Shaping a nanobody against an SGF29 domain protein

The starting design is a nanobody that sits against the strands and neighbouring loops of an SGF29 C-terminal domain-containing protein from Ochrophyta, using its framework as well as its three binding loops, the CDRs. Every structure and outcome here is computed, not measured.

Target sequence: MPLPPSPTPPPHLSAGDQVAIMLSPTSPTEWILAKVLSYNPDLQMYRIADEDPDLPNKTYNLPTPQVHLLNLAPHQIQKNDLIHAVYPDTTSFYSAKVICMRKVGGGNVVYVHFKDDQDEMGVTHEKPVLLKHVKKM

Starting binder: QVQLQESGGGLVQAGGSLRLSCAASGTTFNIYFVGWYRQAPGKERELVAGILSDGSTLYADSVKSRFTISRDNAKNTVYLQMNSLKPEDTAVYYCAALLSEYSFWGYWGQGTQVTVSS

Computed backbone of the complex, before any changes:
Amino acid sequence: MPLPPSPTPPPHLSAGDQVAIMLSPTSPTEWILAKVLSYNPDLQMYRIADEDPDLPNKTYNLPTPQVHLLNLAPHQIQKNDLIHAVYPDTTSFYSAKVICMRKVGGGNVVYVHFKDDQDEMGVTHEKPVLLKHVKKM
Amino acid sequence: QVQLQESGGGLVQAGGSLRLSCAASGTTFNIYFVGWYRQAPGKERELVAGILSDGSTLYADSVKSRFTISRDNAKNTVYLQMNSLKPEDTAVYYCAALLSEYSFWGYWGQGTQVTVSS
């Protein structure tokens, strides 16, 4: 059997790239939306801006394992996939299941059911999220 | 000003253990981040383990469960306990520190050689 190809190093993130970040290594399932400001190659750390409007000047220096690029292509998402996505009107990622995807205006919109998002009648409504705000588990 | 001094490197047989120390001087404040990095000949430097000021730790997948990073604030020293060493752990090990979460530049030690023989 042929050997698998050598792993490609992850692409360098550029200033302005949207990312998911993990603020605490002890809470590895808690991801939030953020933006890259710069990269320090000597320390292998990103300088990151929080996108929460309540924290407009909050920045972090985070090591590379705590930073994930948000770059899914439409073909990488299928109905019934389990994913993390930014809940509407927040900057936090939550577990969800893909229902469908449509191209709306200039972007791809993923319709999802978020985990534990039932209304008072026990109904889980579809929520639209931008594909650029979706992270695979 | 701030100086980092590594110690504890050496030659060890596969399966053995070493403890590296990174002693910091020239600062009176808690350090936001201390990381151990390693560089093998012909390879890029890689982050091996890190400890944040809140005590949380992170590890490269290749060393997880075998290495443990810890800090002794009274001695201003960070330790890397390396167990179950393999020949592929052979490298120069460096510690680096970032004094605050807002700092742009870090401080580096001079490095200590770790050699793991088969």

Numbering runs sequentially along each chain, without an antibody scheme, and residues are the binder's unless assigned to the target. CDR3 makes backbone hydrogen bonds to target Asn40 and Asn61, CDR2 leans on target Pro25, and framework Tyr37 and Trp108 meet target Leu43.

What happens when Leu52 to Tyr, Thr57 to Ala and Trp105 to Lys come together? Leu52 rests on target Pro25, Thr57 grazes it, and Trp105 has no steady partner. The variant scores above the start and becomes the current lead. Tyr52 hydrogen bonds to target Gln66 and the backbone of target Asn61, while Tyr32 loses its bond there. The tyrosine's longer reach may help, though its effect is not isolated.

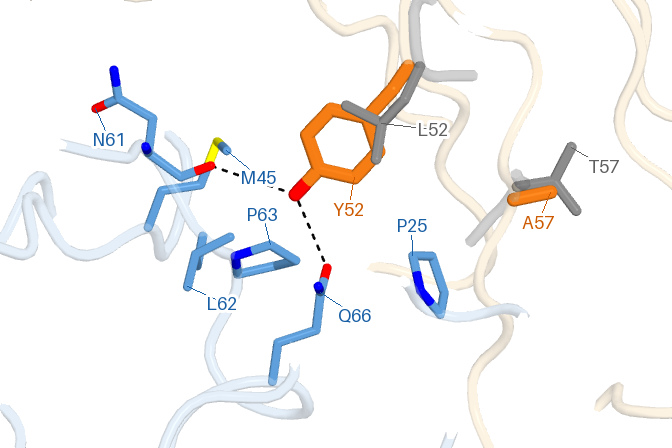
Leu52 to Tyr and Thr57 to Ala, with old side chains gray, new ones orange, and target residues including Pro25, Asn61 and Gln66 blue. The close-ups each come from a single predicted structure, whose polar contacts are dashed; the discussion ignores those that don't recur across predictions.

Ser56 and Leu58 both touch target Pro25, and Leu58 also meets target Pro63. How do Ser56 to Ala and Leu58 to Glu fare? They bring a predicted loss. Both positions leave target Pro25, and Tyr52 loses its bond to target Gln66. Proline rings probably favor a nonpolar neighbour over a carboxylate.

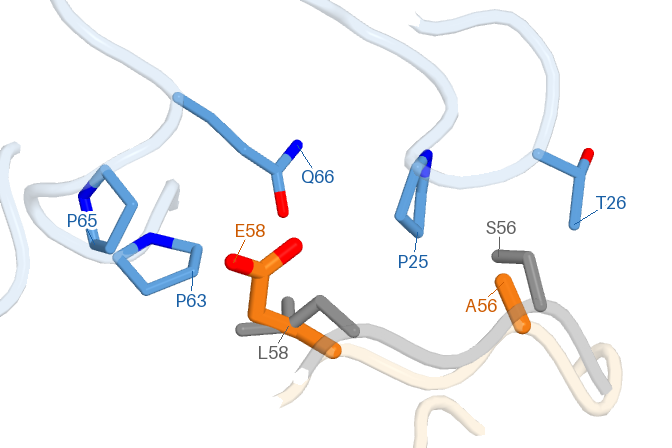
Leu58 to Glu and Ser56 to Ala beside target Pro25 and Pro63.

What if Leu58 to Glu comes with Phe104 to Arg, where the backbone bonds to target Asn40? The predicted loss is large. No reliable binding arrangement emerges, so contacts cannot explain it.

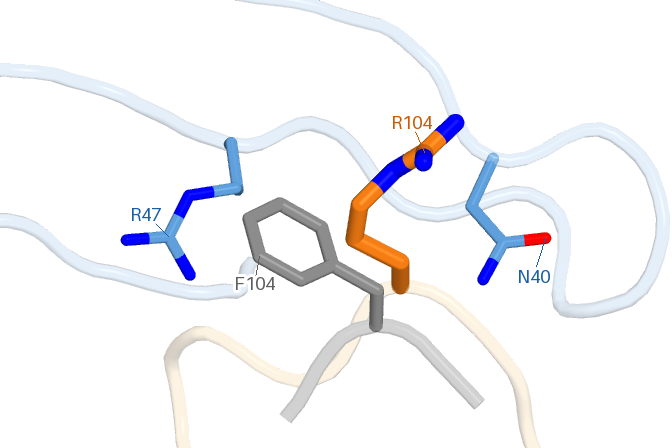
Phe104 to Arg, laid onto the earlier pose, near target Asn40 and Arg47.

Tyr102 only brushes target Arg47, and Phe104 offers just that backbone bond. What follows from Tyr102 to Asp with Phe104 to Leu? The pair is superior by the score and joins the current lead. Asp102 bonds through its backbone to target Arg47, while Leu104 keeps the existing bond and nestles among target Asn40, Tyr46, Arg47 and Asn61. Leucine plausibly fits this surface and helps the loop settle against the strands.

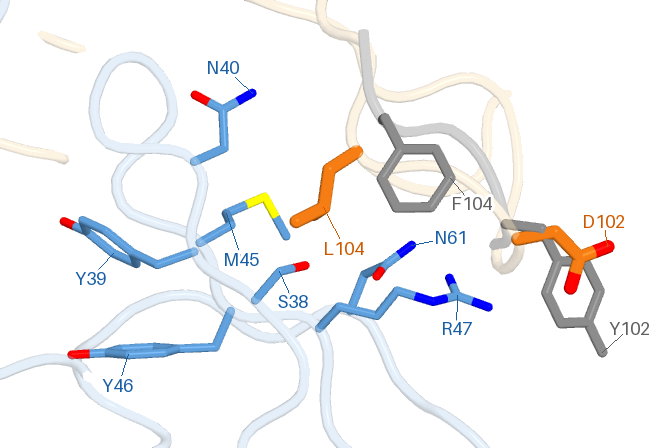
Phe104 to Leu and Tyr102 to Asp beside target Asn40, Tyr46, Arg47 and Asn61.

What does Leu104 to Trp do in that niche, along with Gly106 to Ile at the edge of target Leu43? The variant scores far below the current lead and cannot be placed with confidence. Added bulk or lost glycine flexibility may be responsible.

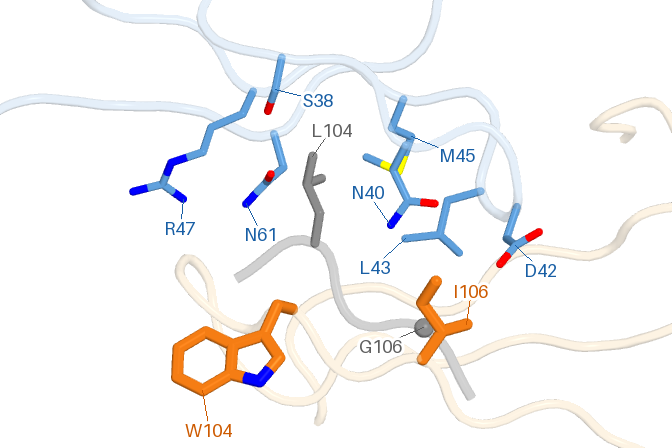
Leu104 to Trp and Gly106 to Ile near target Asn40, Leu43 and Arg47.

Tyr32 bonds to target Asn61, and the Glu101 backbone to target Arg47 and Asn61. How does a round of Tyr32 to Phe, Glu101 to Asp and Leu104 to Lys turn out? It is predicted to be strongly deleterious. Phe32, lacking the hydroxyl, loses its bond, Asp101 holds only target Asn61, and Lys104 hardly reaches target Asn40. The lost packing and bonds probably add up.

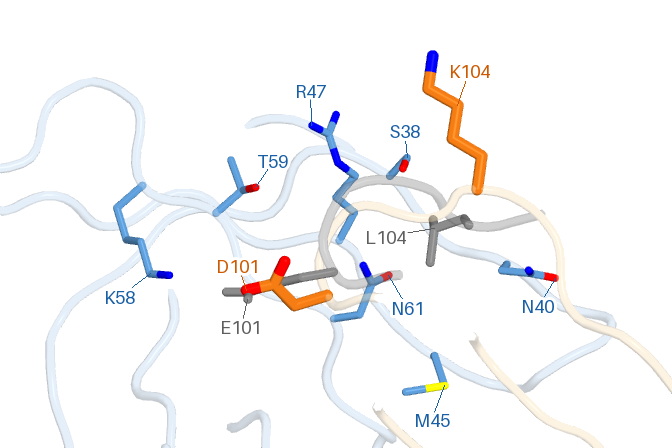
Leu104 to Lys and Glu101 to Asp near target Asn40, Arg47 and Asn61.

What about Ser100 to Thr, where serine skims target Asn61, with Leu104 to Thr in the niche? This is inferior by the score. Thr100 has no lasting contact, and Thr104 merely grazes target Asn40. Threonine seems too short and polar to replace leucine.

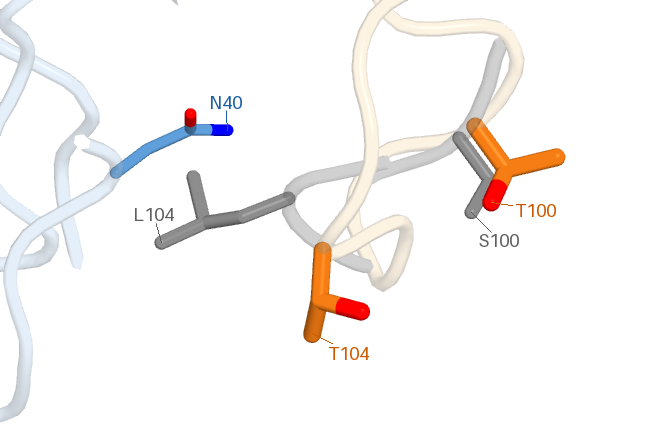
Leu104 to Thr and Ser100 to Thr near target Asn40, with the old binder laid onto the new pose.

And if Leu104 to Thr is paired with Ser56 to Trp, over target Pro25? The result is a predicted loss. Trp56 spreads across target Leu23, Ser24 and Pro25, but Thr104 keeps only its backbone bond, and Tyr52 loses its bond to target Gln66. The added surface apparently does not compensate.

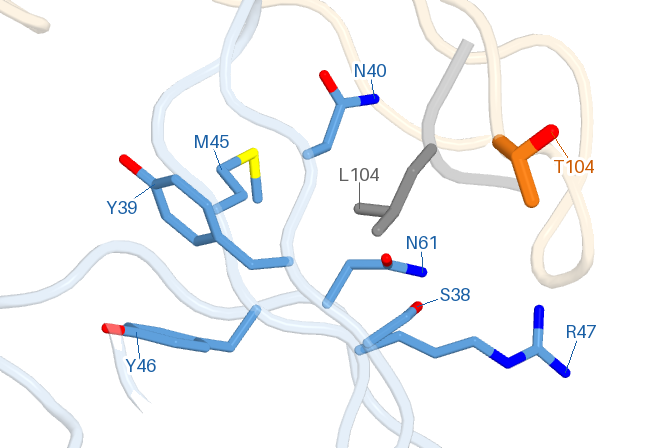
Leu104 to Thr beside target Asn40, Tyr46 and Arg47.

Phe29 has no steady contact, while Leu98 lies against target Met45 and Asn61. What comes of Phe29 to Ser and Leu98 to Val? They give a predicted gain, and both enter the current lead. Val98 now meets target Leu43, and Tyr32 settles against target Asn61. The smaller side chain may ease the fit, although Ser29 could contribute indirectly.

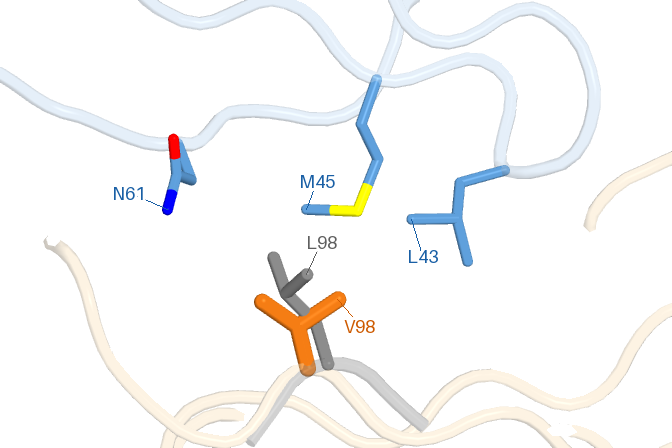
Leu98 to Val beside target Leu43, Met45 and Asn61.

Phe33 covers target Met45 and Pro63, and Gly106 lightly touches target Leu43. How do Phe33 to Tyr and Gly106 to Leu compare? They score far below the current lead, with no dependable pose. Crowding is possible, but there are no contacts to confirm it.

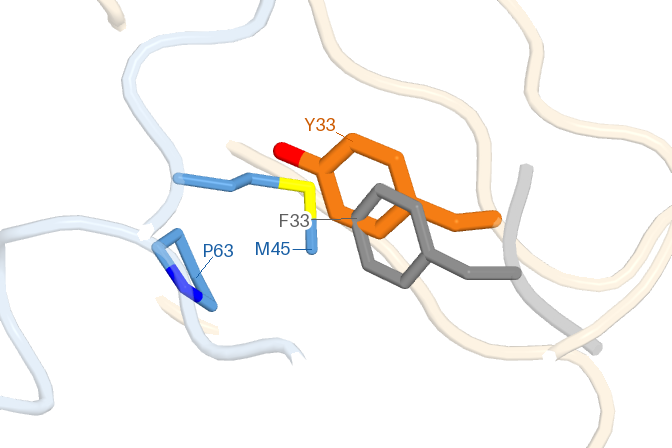
Phe33 to Tyr beside target Met45 and Pro63.

Tyr52 engages target Pro25 and Gln66, the Ser100 backbone now bonds to target Asn61, and Leu104 fills its niche. What do Tyr52 to Gln, Ser100 to Gln and Leu104 to Phe do? They are predicted to destabilize the complex greatly. Both glutamines make only glancing contact, although Phe104 extends to target Ser38 and Tyr39. A wider footprint at one position evidently need not mean a better overall fit.

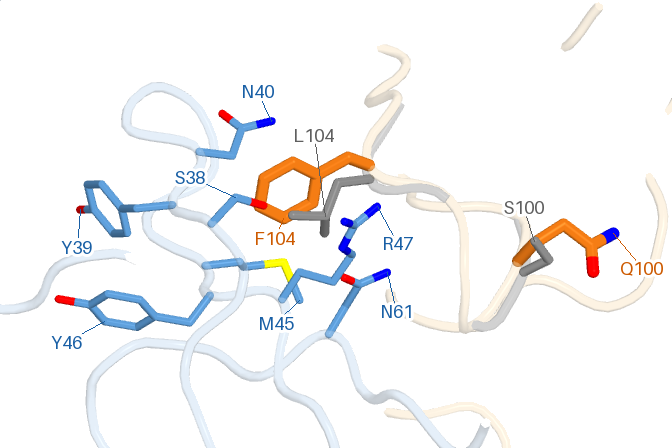
Leu104 to Phe and Ser100 to Gln near target Ser38, Tyr39, Asn40 and Asn61.

What happens with Ser56 to Ala at target Pro25 and Val98 to Tyr at target Leu43? The predicted loss is large, and the binder's placement becomes uncertain. Tyrosine may be too big for a site that accommodates leucine or valine.

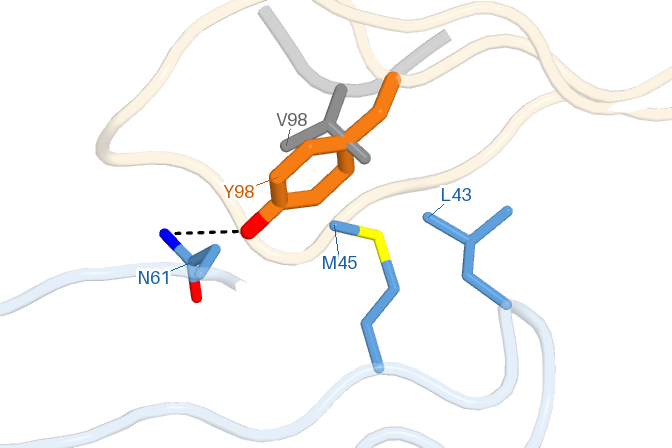
Val98 to Tyr beside target Leu43, Met45 and Asn61.

How does Ser100 to Thr, at the bond to target Asn61, combine with Leu104 to Tyr in the niche? The variant scores below the current lead. Thr100 disengages, and Tyr104 keeps its backbone bond but lies against target Arg47 alone. Either loss could account for the result.

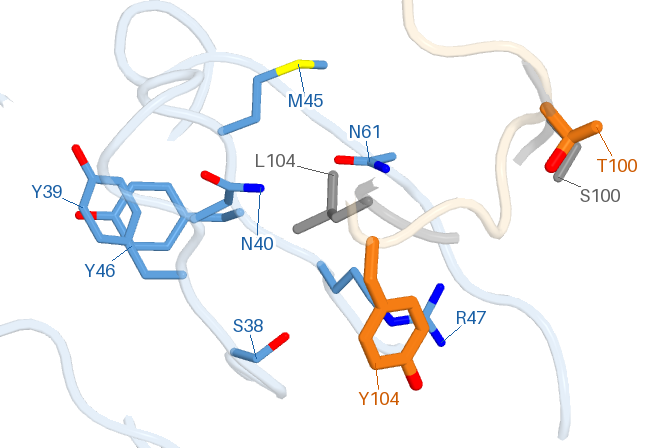
Leu104 to Tyr and Ser100 to Thr near target Asn40, Arg47 and Asn61.

Tyr32 and Glu101 bond to target Asn61, Glu101 also forms a salt bridge with target Lys58, and Leu99 has no regular partner. What of Tyr32 to Trp, Leu99 to Asn and Glu101 to Pro? The round is predicted to be neutral, and the current lead stays. Trp32 still touches target Asn61 and Pro101 keeps the backbone bond, but the salt bridge and several hydrogen bonds go. New contacts, including Leu47 with target Gln44, may offset them.

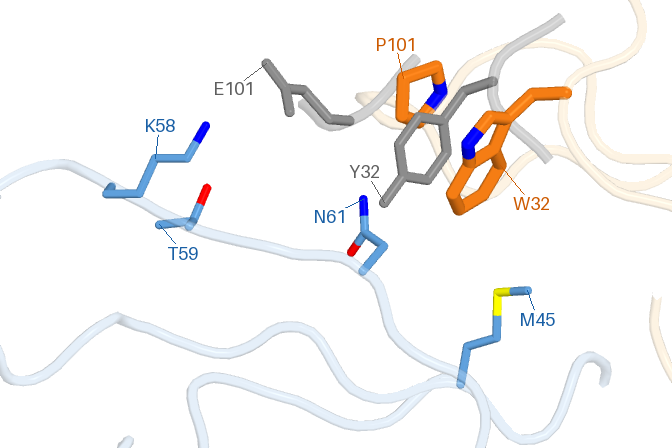
Glu101 to Pro and Tyr32 to Trp near target Lys58 and Asn61.

Leu58 spans target Pro25, Pro63 and Pro65, Ala96 brushes target Leu43, and Leu104 occupies the niche. Where do Leu58 to Asp, Ala96 to Glu and Leu104 to Val take the design? It is far inferior by the score, without a trustworthy pose. Placing carboxylates beside nonpolar target residues is one plausible cause.

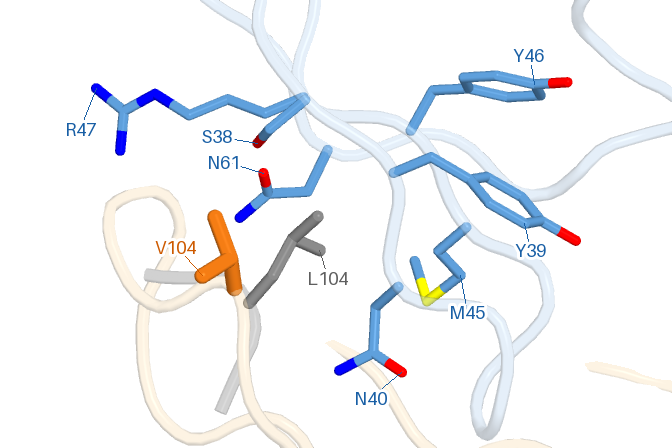
Leu104 to Val, laid onto the earlier pose, near target Asn40, Tyr46 and Arg47.

What follows from Tyr52 to Met, at target Pro25 and Gln66, with Ser103 to Glu, whose backbone position bonds to target Asn61? The variant scores about level with the current lead and is not kept. Met52 only skims target Asn61, while Glu103 preserves the bond. Tyrosine's contacts seem replaceable, perhaps because Leu58 picks up target Gln66.

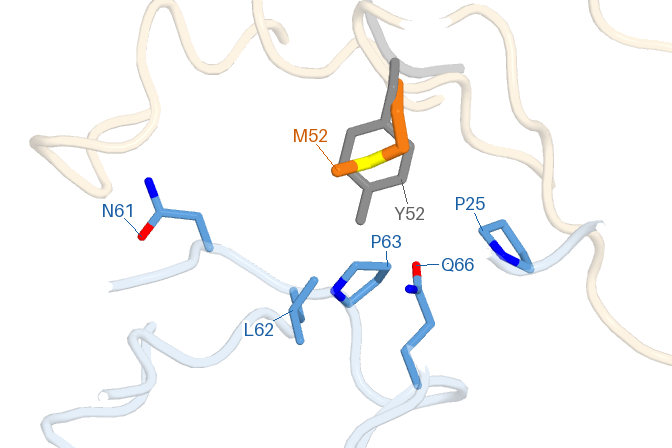
Tyr52 to Met near target Pro25, Asn61 and Gln66.

Ser100 and Ser103 both make backbone bonds to target Asn61. How do Ser100 to Ile and Ser103 to Thr fare? They are predicted to be deleterious. Both lose steady contact, and Glu101 lets go of target Lys58 and Asn61. Side chains that branch close to the backbone may distort this loop.

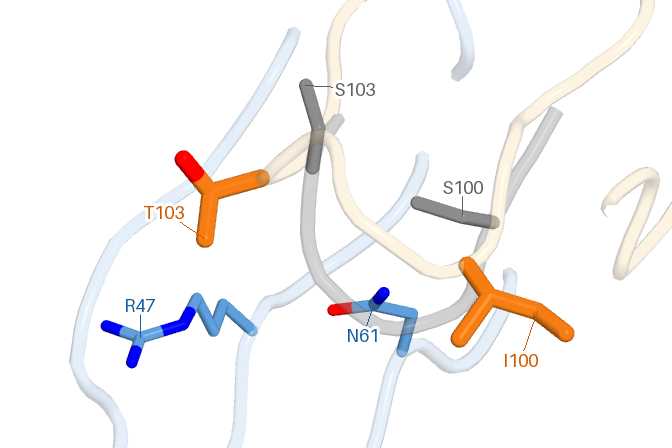
Ser103 to Thr and Ser100 to Ile near target Arg47 and Asn61.

What about Phe33 to His, over target Met45 and Pro63, with Asp102 to Gly, at the backbone bond to target Arg47? The outcome is a predicted loss. His33 retains only target Met45, and Gly102 loses the bond. A smaller, more polar ring and a looser loop could each contribute.

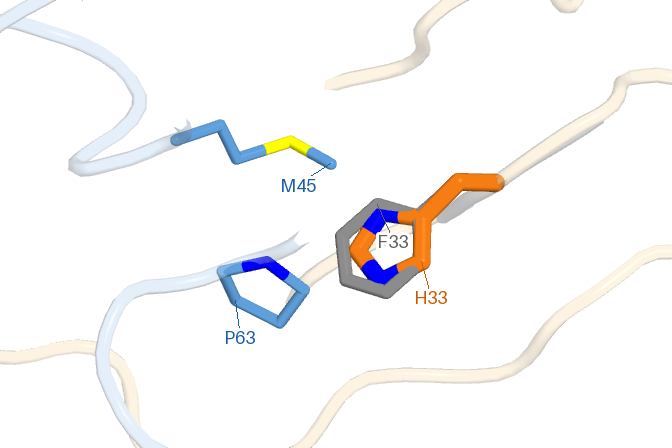
Phe33 to His beside target Met45 and Pro63.

The best design overall is the lead from the ninth round, carrying the substitutions Phe29 to Ser, Leu52 to Tyr, Thr57 to Ala, Leu98 to Val, Tyr102 to Asp, Phe104 to Leu and Trp105 to Lys. It scores far above the start, with moderate confidence in its predicted interface.

Final binder: QVQLQESGGGLVQAGGSLRLSCAASGTTSNIYFVGWYRQAPGKERELVAGIYSDGSALYADSVKSRFTISRDNAKNTVYLQMNSLKPEDTAVYYCAAVLSEDSLKGYWGQGTQVTVSS

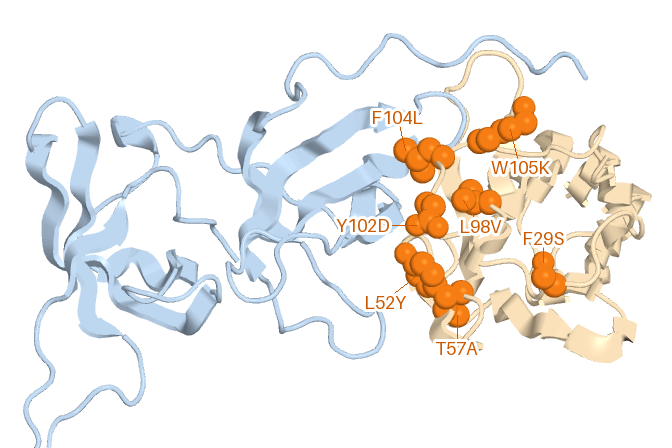
The final complex, with the target pale blue, the binder pale orange, and side chains that differ from the start as orange spheres.

So what does this target want from a binder? No substitution is tested alone, but the predictions favor a CDR3 whose backbone bonds to target Asn40, Arg47 and Asn61, with serine at 100, aspartate at 102 and a medium-sized, nonpolar leucine at 104. They favor compact valine at 98 against target Leu43, phenylalanine at 33 over target Met45 and Pro63, and leucine at 58 among the target's prolines. Framework Tyr37, Arg45 and Trp108, never varied, hold the stretch from target Asp42 to Gln44. Tyrosine at 52 and the salt bridge from 101 appear more negotiable. The predictions disfavor combinations that put charge at 58 or 104, other replacements for Leu104, bulk at 98 or 106, or branching near the backbone at 100.